Minibinder design against a bacterial YchJ-like protein

A tryptophan on a β-strand, with a hydrophobic loop just after it and acidic helical residues nearby, marks the binding site on the target, a bacterial YchJ-like middle NTF2-like domain-containing protein. All structures and binding changes here are computed predictions, and none is confirmed by measurement.

Target sequence: MINNFKTAEELMKARYSAFENGNIEFIVETHHPETKGDMDIEETRKWALNSEWLGLEIVSTEAGTEDDLEGIVEFKAFYKENGQEVVHHEKSKFVKLNNEWLYYGWLPLQGTIVKDEKIGRNDPCTCGSGKKYKKCCGK

Starting binder, 77 residues: SREELELRVYEHARRWLRELRRDLKAARTLEEKLAAFERFRERIEAEAGPRAYEILLQQNGQAGRQLRFLMQEAAAQ

Modelled complex:
Amino acid sequence: MINNFKTAEELMKARYSAFENGNIEFIVETHHPETKGDMDIEETRKWALNSEWLGLEIVSTEAGTEDDLEGIVEFKAFYKENGQEVVHHEKSKFVKLNNEWLYYGWLPLQGTIVKDEKIGRNDPCTCGSGKKYKKCCGK
Amino acid sequence: SREELELRVYEHARRWLRELRRDLKAARTLEEKLAAFERFRERIEAEAGPRAYEILLQQNGQAGRQLRFLMQEAAAQ
Repeated sequence: MINNFKTAEELMKARYSAFENGNIEFIVETHHPETKGDMDIEETRKWALNSEWLGLEIVSTEAGTEDDLEGIVEFKAFYKENGQEVVHHEKSKFVKLNNEWLYYGWLPLQGTIVKDEKIGRNDPCTCGSGKKYKKCCGK
Repeated sequence: SREELELRVYEHARRWLRELRRDLKAARTLEEKLAAFERFRERIEAEAGPRAYEILLQQNGQAGRQLRFLMQEAAAQ
């Protein structure tokens, strides 16, 4: 399949439409080969086909422009399942492989504000003690 | 807080599900599959706390959906 989406967000929207239309082949083909094993195809098929899809909200994007090699799209997908309205909230990583955007997998929802990532456990403590963070202020 | 526990569950869920799938693939009987789910629950609650299994099971994201699906498949045996 030729994937000509210019941005990660464009691919994300196309994948949402594939869920709406039950186009499971597109969902499988646009999953990055390194992470495709984390996908359960039959669960995905049942999810797409047994849900009434109500809409998509793009919450934010980080990189993922035409010139980038990676991108992050945070979104909310709205659907009804078993008579219940549900919100699927996901922060998704996309990666460009051979000039094609592919879905790579989900990430923690509080990615850019995860404080542990700014101060690694083995980094010098910010208090100036000379100890590693995990042995001082990170205890 | 529940939000902090949800983040911890979300961070580890992919690995936990890989381990569960591995154990379920090796299981040959319903009894062995049920034991695999019991070990899974014990492991994630030891790692993330006593409510971690409940939070994962009720999650509307991909991890929660995958866990519920694996349980449904095992029950259909």

In the starting model, the binder's first helix lays Tyr10 against target Trp106, Leu107 and Pro108, and pairs Arg14 and Arg18 with target Asp38. The binder's fourth helix and the loop before it supply the rest of the interface. Each candidate is made from, and compared with, the best design so far, called the reference.

1. For mutation R21N, the prediction is greatly weakened binding relative to the reference. Binder Arg21, in helix 1, only grazes target Asp38, yet the Asn21 variant cannot be placed reliably on the target. So slight a contact does not explain the loss, though a long, positive side chain may suit this acidic region.

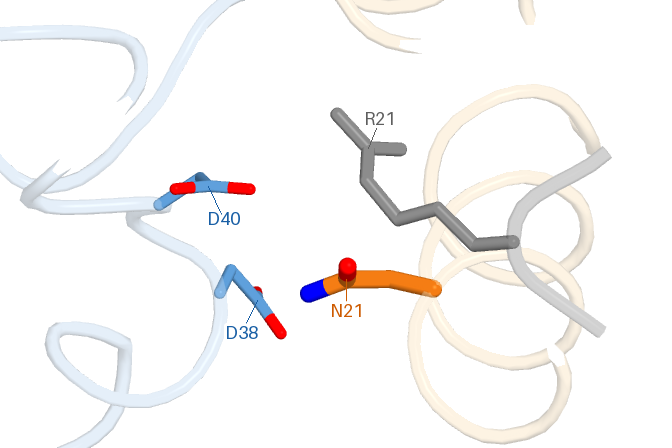
R21N near target Asp38 and Asp40, with the old side chain gray, the new one orange and target residues blue. Only one of the repeated predictions is pictured each time, with dashes for its possible hydrogen bonds; the description keeps to bonds found in a majority of the models.

2. Our model suggests that A63Y severely hinders recognition of the target. Binder Ala63, at the start of helix 4, lightly touches target Trp106, and with tyrosine there no dependable binding mode emerges. The large ring probably lacks room.

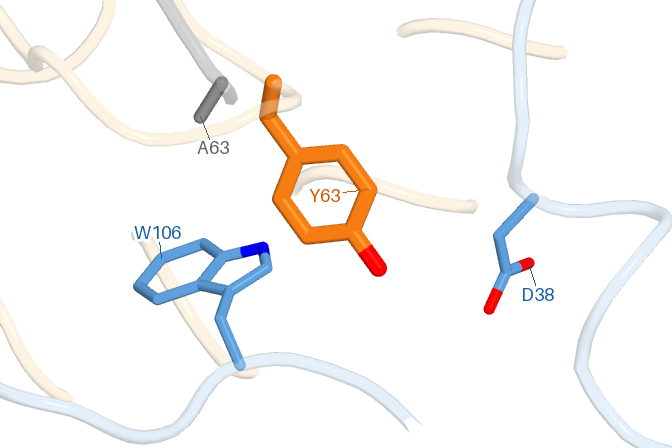
A63Y with target Asp38 and Trp106.

3. The complex with the binder bearing A63P is likely tighter than with the reference. Binder Pro63 rests against target Trp106, which alanine only brushed. Proline's compact ring plausibly fits where tyrosine does not, and proline is well tolerated at the start of a helix. Among other changes, binder Asn60 gains a backbone hydrogen bond with target His89, while binder Arg65 lets go of target Tyr79 and Glu81. A63P is carried forward.

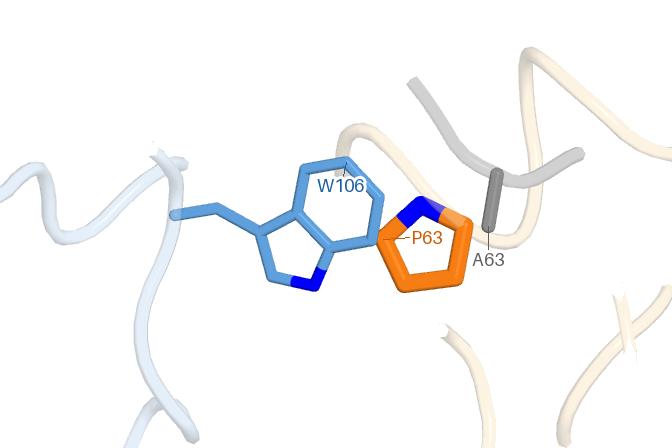
A63P beside target Trp106.

4. For mutations R14Q, R18K and E73Q together, predicted binding is much weaker. In the reference, binder Arg14 and Arg18 form salt bridges with target Asp38, and Arg14 also lies against target Trp106 and hydrogen-bonds to its backbone. Binder Glu73, in helix 4, pairs with target Lys46. The variant has no reliable placement. Disrupted charge pairing is a likely cause, but this candidate cannot single out one mutation.

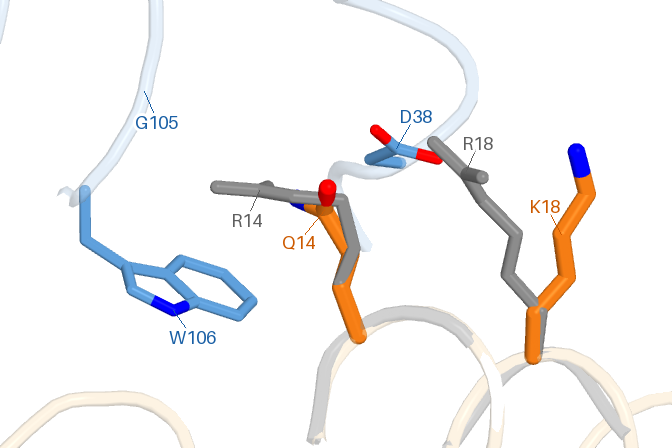
R14Q and R18K laid onto the earlier design's pose, with target Asp38, Gly105 and Trp106.

5. Our model suggests that combining L7R, Y10K and F69H strongly hinders recognition. In the reference, binder Leu7 and Tyr10 together cover the target from Trp106 to Gln110, while binder Phe69 leans on target Glu43 and Lys46. The variant yields no convincing complex. Placing charges against a largely nonpolar stretch may be the cost, although the three effects are not separated.

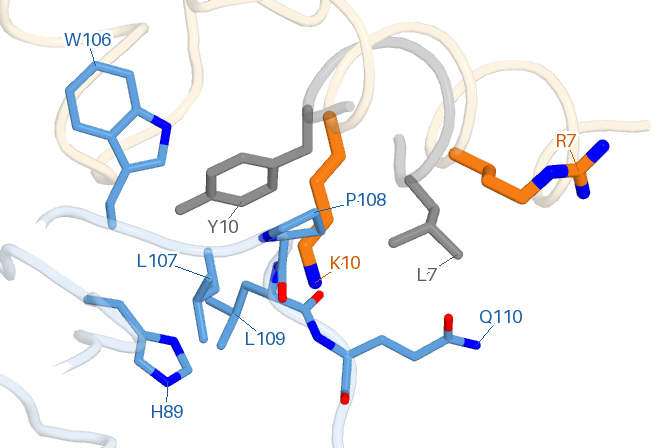
Y10K and L7R laid onto the earlier design's pose, with target His89 and Trp106 through Gln110.

6. The complex bearing Y10L, G61W and R65F is likely far looser than the reference complex. The binder gives up the Tyr10 ring, a loop glycine that skims target His88 and His89, and an arginine that pairs with target Glu43 and lies on target Trp47. The new arrangement is too uncertain to read, so lost packing, crowding in the loop and lost charge all remain possible causes.

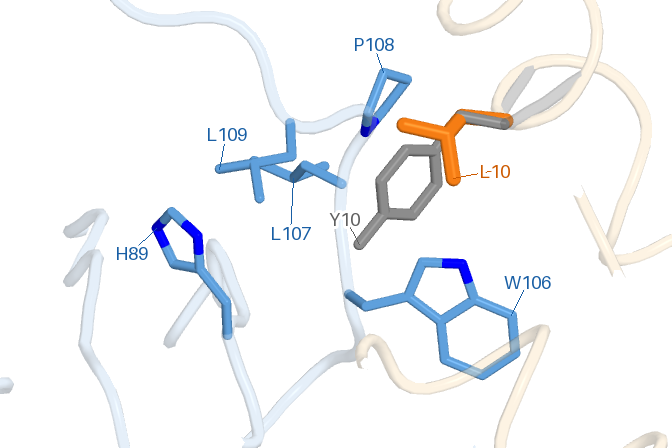
Y10L laid onto the earlier design's pose, with target His89 and Trp106 through Leu109.

7. For mutation N60P, the prediction is improved binding. Binder Asn60, in the loop, hydrogen-bonds to the backbone of target His88 and His89. Pro60 keeps the His89 bond and adds packing against target His89 and Leu109, while binder Gly61 gains its own backbone bond to His89. Proline may hold the loop in a shape that matches the target strand, outweighing some packing lost from binder helix 1. N60P joins the reference.

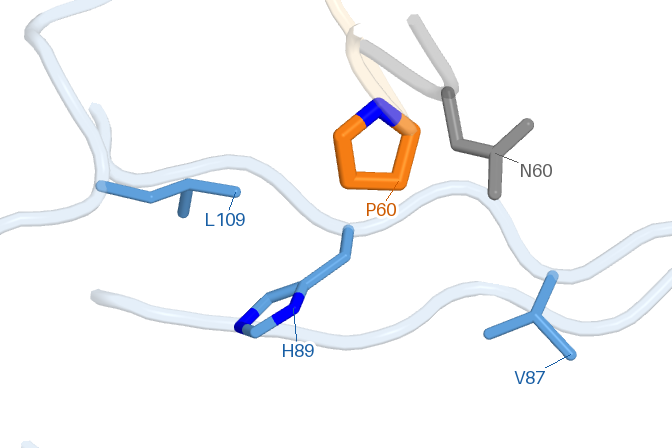
N60P with target Val87, His89 and Leu109.

8. Our model suggests that E73Q alone has little effect on recognition. The salt bridge from binder Glu73 to target Lys46 fades to a marginal contact, the binder shifts, and its Arg21 settles against target Glu43. The bridge appears dispensable, which points to the arginine mutations as the likelier problem in candidate 4. The reference keeps Glu73.

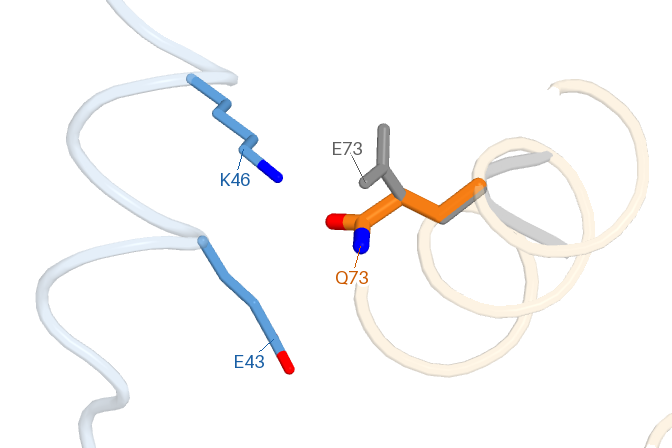
E73Q with target Glu43 and Lys46, the old binder laid onto the new pose.

9. The complex bearing Y10H is likely much looser. Binder His10 still meets target Trp106 and Pro108 but no longer reaches Leu107, and binder Arg21 loses a salt bridge to target Glu43. The smaller, more polar ring probably covers this hydrophobic patch poorly.

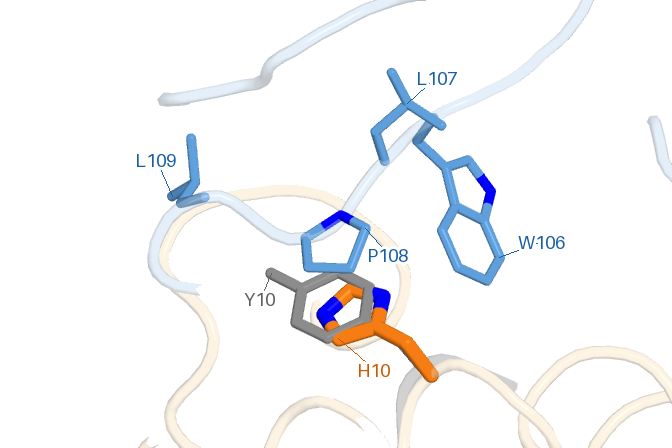
Y10H with target Trp106, Leu107, Pro108 and Leu109.

10. For mutation Y10F, predicted binding is essentially unchanged. Binder Phe10 covers target Trp106, Leu107 and Pro108 just as tyrosine does. Taken with Y10H, this suggests that the six-membered aromatic ring matters and the hydroxyl adds little. The reference keeps Tyr10.

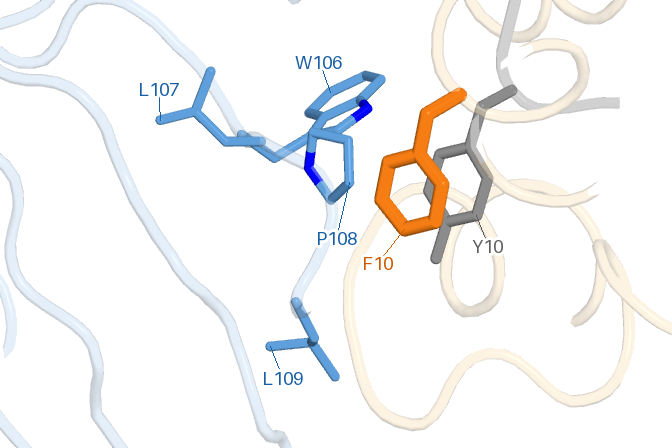
Y10F with target Trp106, Leu107, Pro108 and Leu109.

11. Our model suggests that P60F hinders recognition. The binder shifts, and its residue 60 leaves target His89 and Leu109 for the stretch from Ile113 to Asp116. The backbone bonds from binder residues 60 and 61 to target His89 disappear. New contacts, including a salt bridge from binder Arg65 to target Glu81, apparently do not make up for leaving the strand.

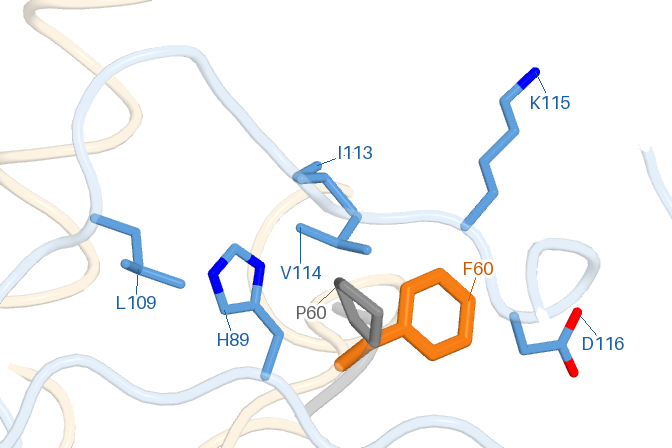
P60F with target His89, Leu109 and Ile113 through Asp116.

12. The complex bearing P60T is likely far looser than with the reference. The binder moves again, its Thr60 lands on target Glu117, and the loop's backbone bonds to target His89 are lost. Asparagine, phenylalanine and threonine all fare worse than proline here, suggesting that a constrained backbone counts for more than side-chain size.

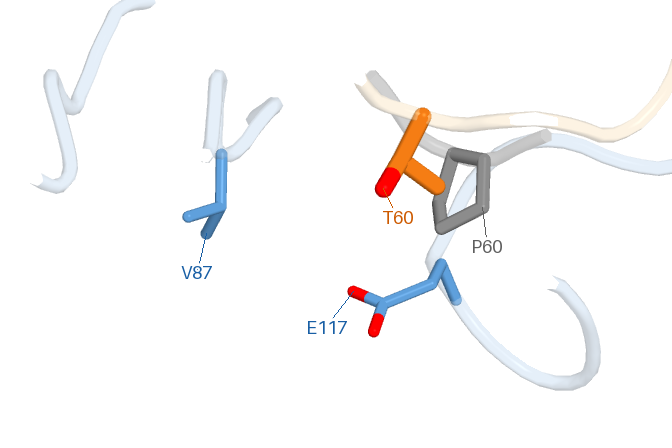
P60T with target Val87 and Glu117, the old binder laid onto the new pose.

13. For mutation E73D, computed binding stays about level with the reference. Binder Asp73 retains the salt bridge to target Lys46 despite its shorter reach. Since glutamine is also tolerated, this position seems undemanding. The mutation is not adopted.

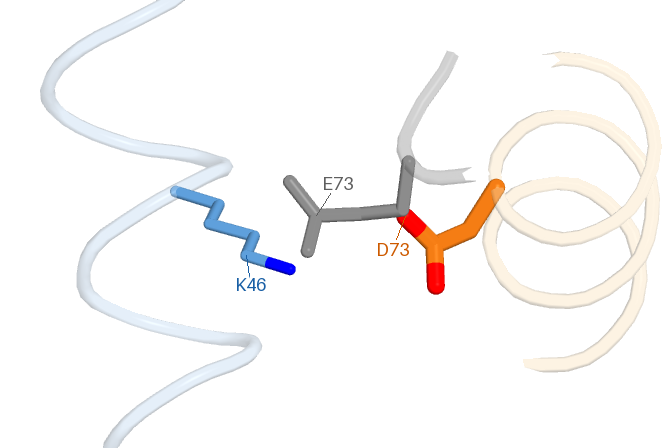
E73D beside target Lys46.

14. Our model suggests that F69Q impairs recognition. Binder Phe69, in helix 4, spans target Glu43 and Lys46, whereas Gln69 reaches only Glu43. The salt bridges from binder Arg21 and Glu73 to these residues also break. Charged side chains have nonpolar stems, and a broad ring probably covers them better than an amide does.

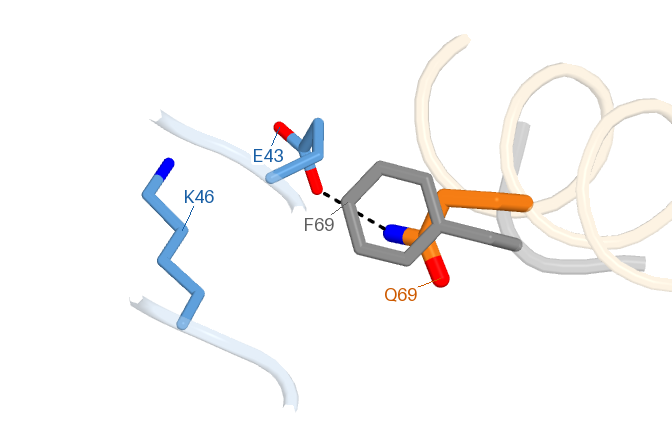
F69Q with target Glu43 and Lys46.

15. The complex bearing Q66W is likely much looser. Binder Gln66, in helix 4, makes only glancing contact with target Asp38, Glu43 and Trp106, and tryptophan gains no firm hold among target Asp38, Asp40 and Glu43. Binder Arg21 loses its bridge to target Glu43, and binder Gly61 its bond to target His89. The bulky indole may disturb the fit on both sides.

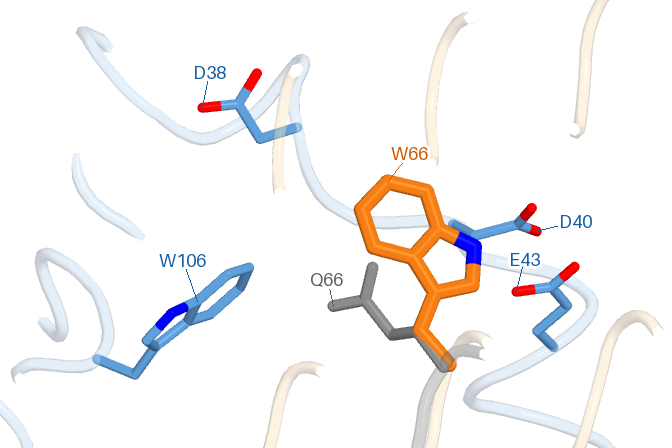
Q66W with target Asp38, Asp40, Glu43 and Trp106.

16. For mutation Q62P, the prediction is stronger binding than the reference. Binder Gln62, in the loop, lies against target His88, Glu90 and Trp106. Pro62 keeps the latter two, and binder Arg21 adds packing against target Glu43. These small changes hardly explain the gain, which may come from a stiffer loop that gives up less freedom on binding. Q62P is carried forward.

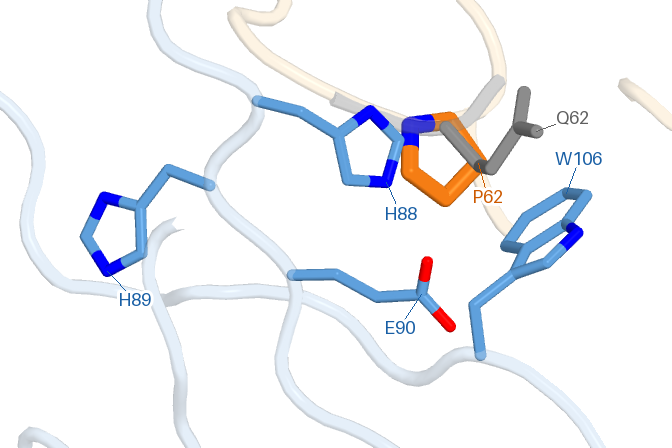
Q62P with target His88, His89, Glu90 and Trp106, the old binder laid onto the new pose.

17. Our model suggests that E3R, E47D and Q72R together greatly hinder recognition. Binder Arg3, in helix 1, turns a faint contact with target Gln110 into a hydrogen bond. Binder residue 47, in helix 2, has no lasting target contact in either form, and residue 72, in helix 4, still only skims target Glu81. The binder shifts, and its Pro60 comes off target Leu109. The mutated residues' own contacts do not account for so large a loss.

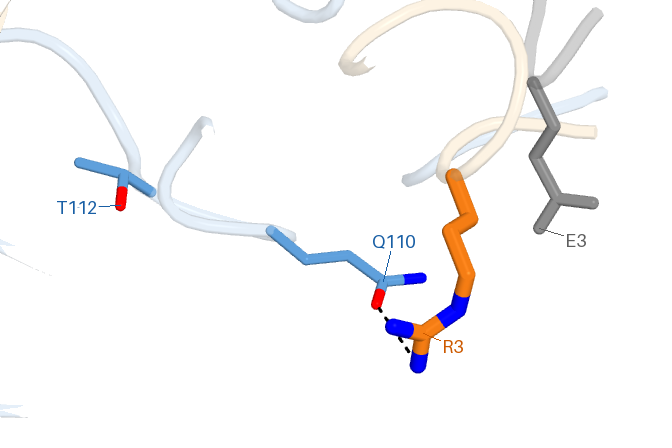
E3R with target Gln110 and Thr112.

18. The complex bearing E3R, I55V and R65H is likely tighter than with the reference. Binder Arg3 only grazes target Gln110, binder residue 55 in helix 3 still makes no stable target contact, and binder His65 rests on target Trp47 and His88 as arginine did. Histidine may suit these aromatic neighbours, but the contacts reveal no clear cause and no mutation is isolated. E3R also appears in candidate 17, so it is unlikely to explain that loss alone. All three mutations are kept.

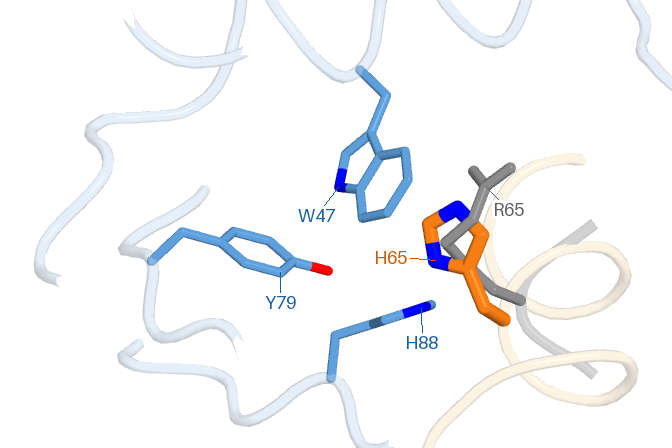
R65H with target Trp47, Tyr79 and His88.

Candidate 18 is the best design overall. It carries E3R, I55V, N60P, Q62P, A63P and R65H, has a confidently modelled interface, and is predicted to bind far better than the starting binder.

Final sequence: SRRELELRVYEHARRWLRELRRDLKAARTLEEKLAAFERFRERIEAEAGPRAYEVLLQQPGPPGHQLRFLMQEAAAQ

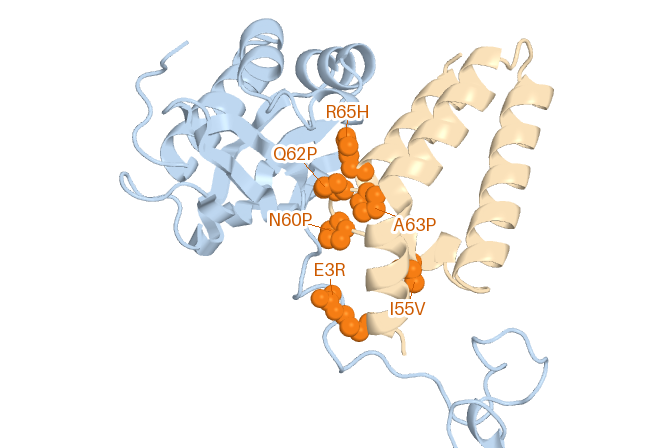
The whole final complex, with the target pale blue, the binder pale orange and side chains that differ from the start as orange spheres.

The predictions favor a binder with a compact, probably rigid turn into helix 4. Binder Pro60 holds to target His89 and Leu109, while binder Pro62 and Pro63 sit on target Trp106, and each proline improves predicted binding as a single mutation. In binder helix 1, the models favor tyrosine or phenylalanine at position 10, over target Trp106 to Pro108. They also favor arginines at binder positions 14, 18 and 21, facing target Asp38, Asp40 and Glu43, although the first two are tested only in combination. In binder helix 4, Phe69 covers target Glu43, Lys46 and Trp47, histidine is compatible with position 65, and position 73 accepts glutamate, aspartate or glutamine. On the binder, the predictions argue against large aromatics at 63 or 66, smaller polar replacements at 10, 21 or 69, and changes at 60 that draw the loop away from target His89.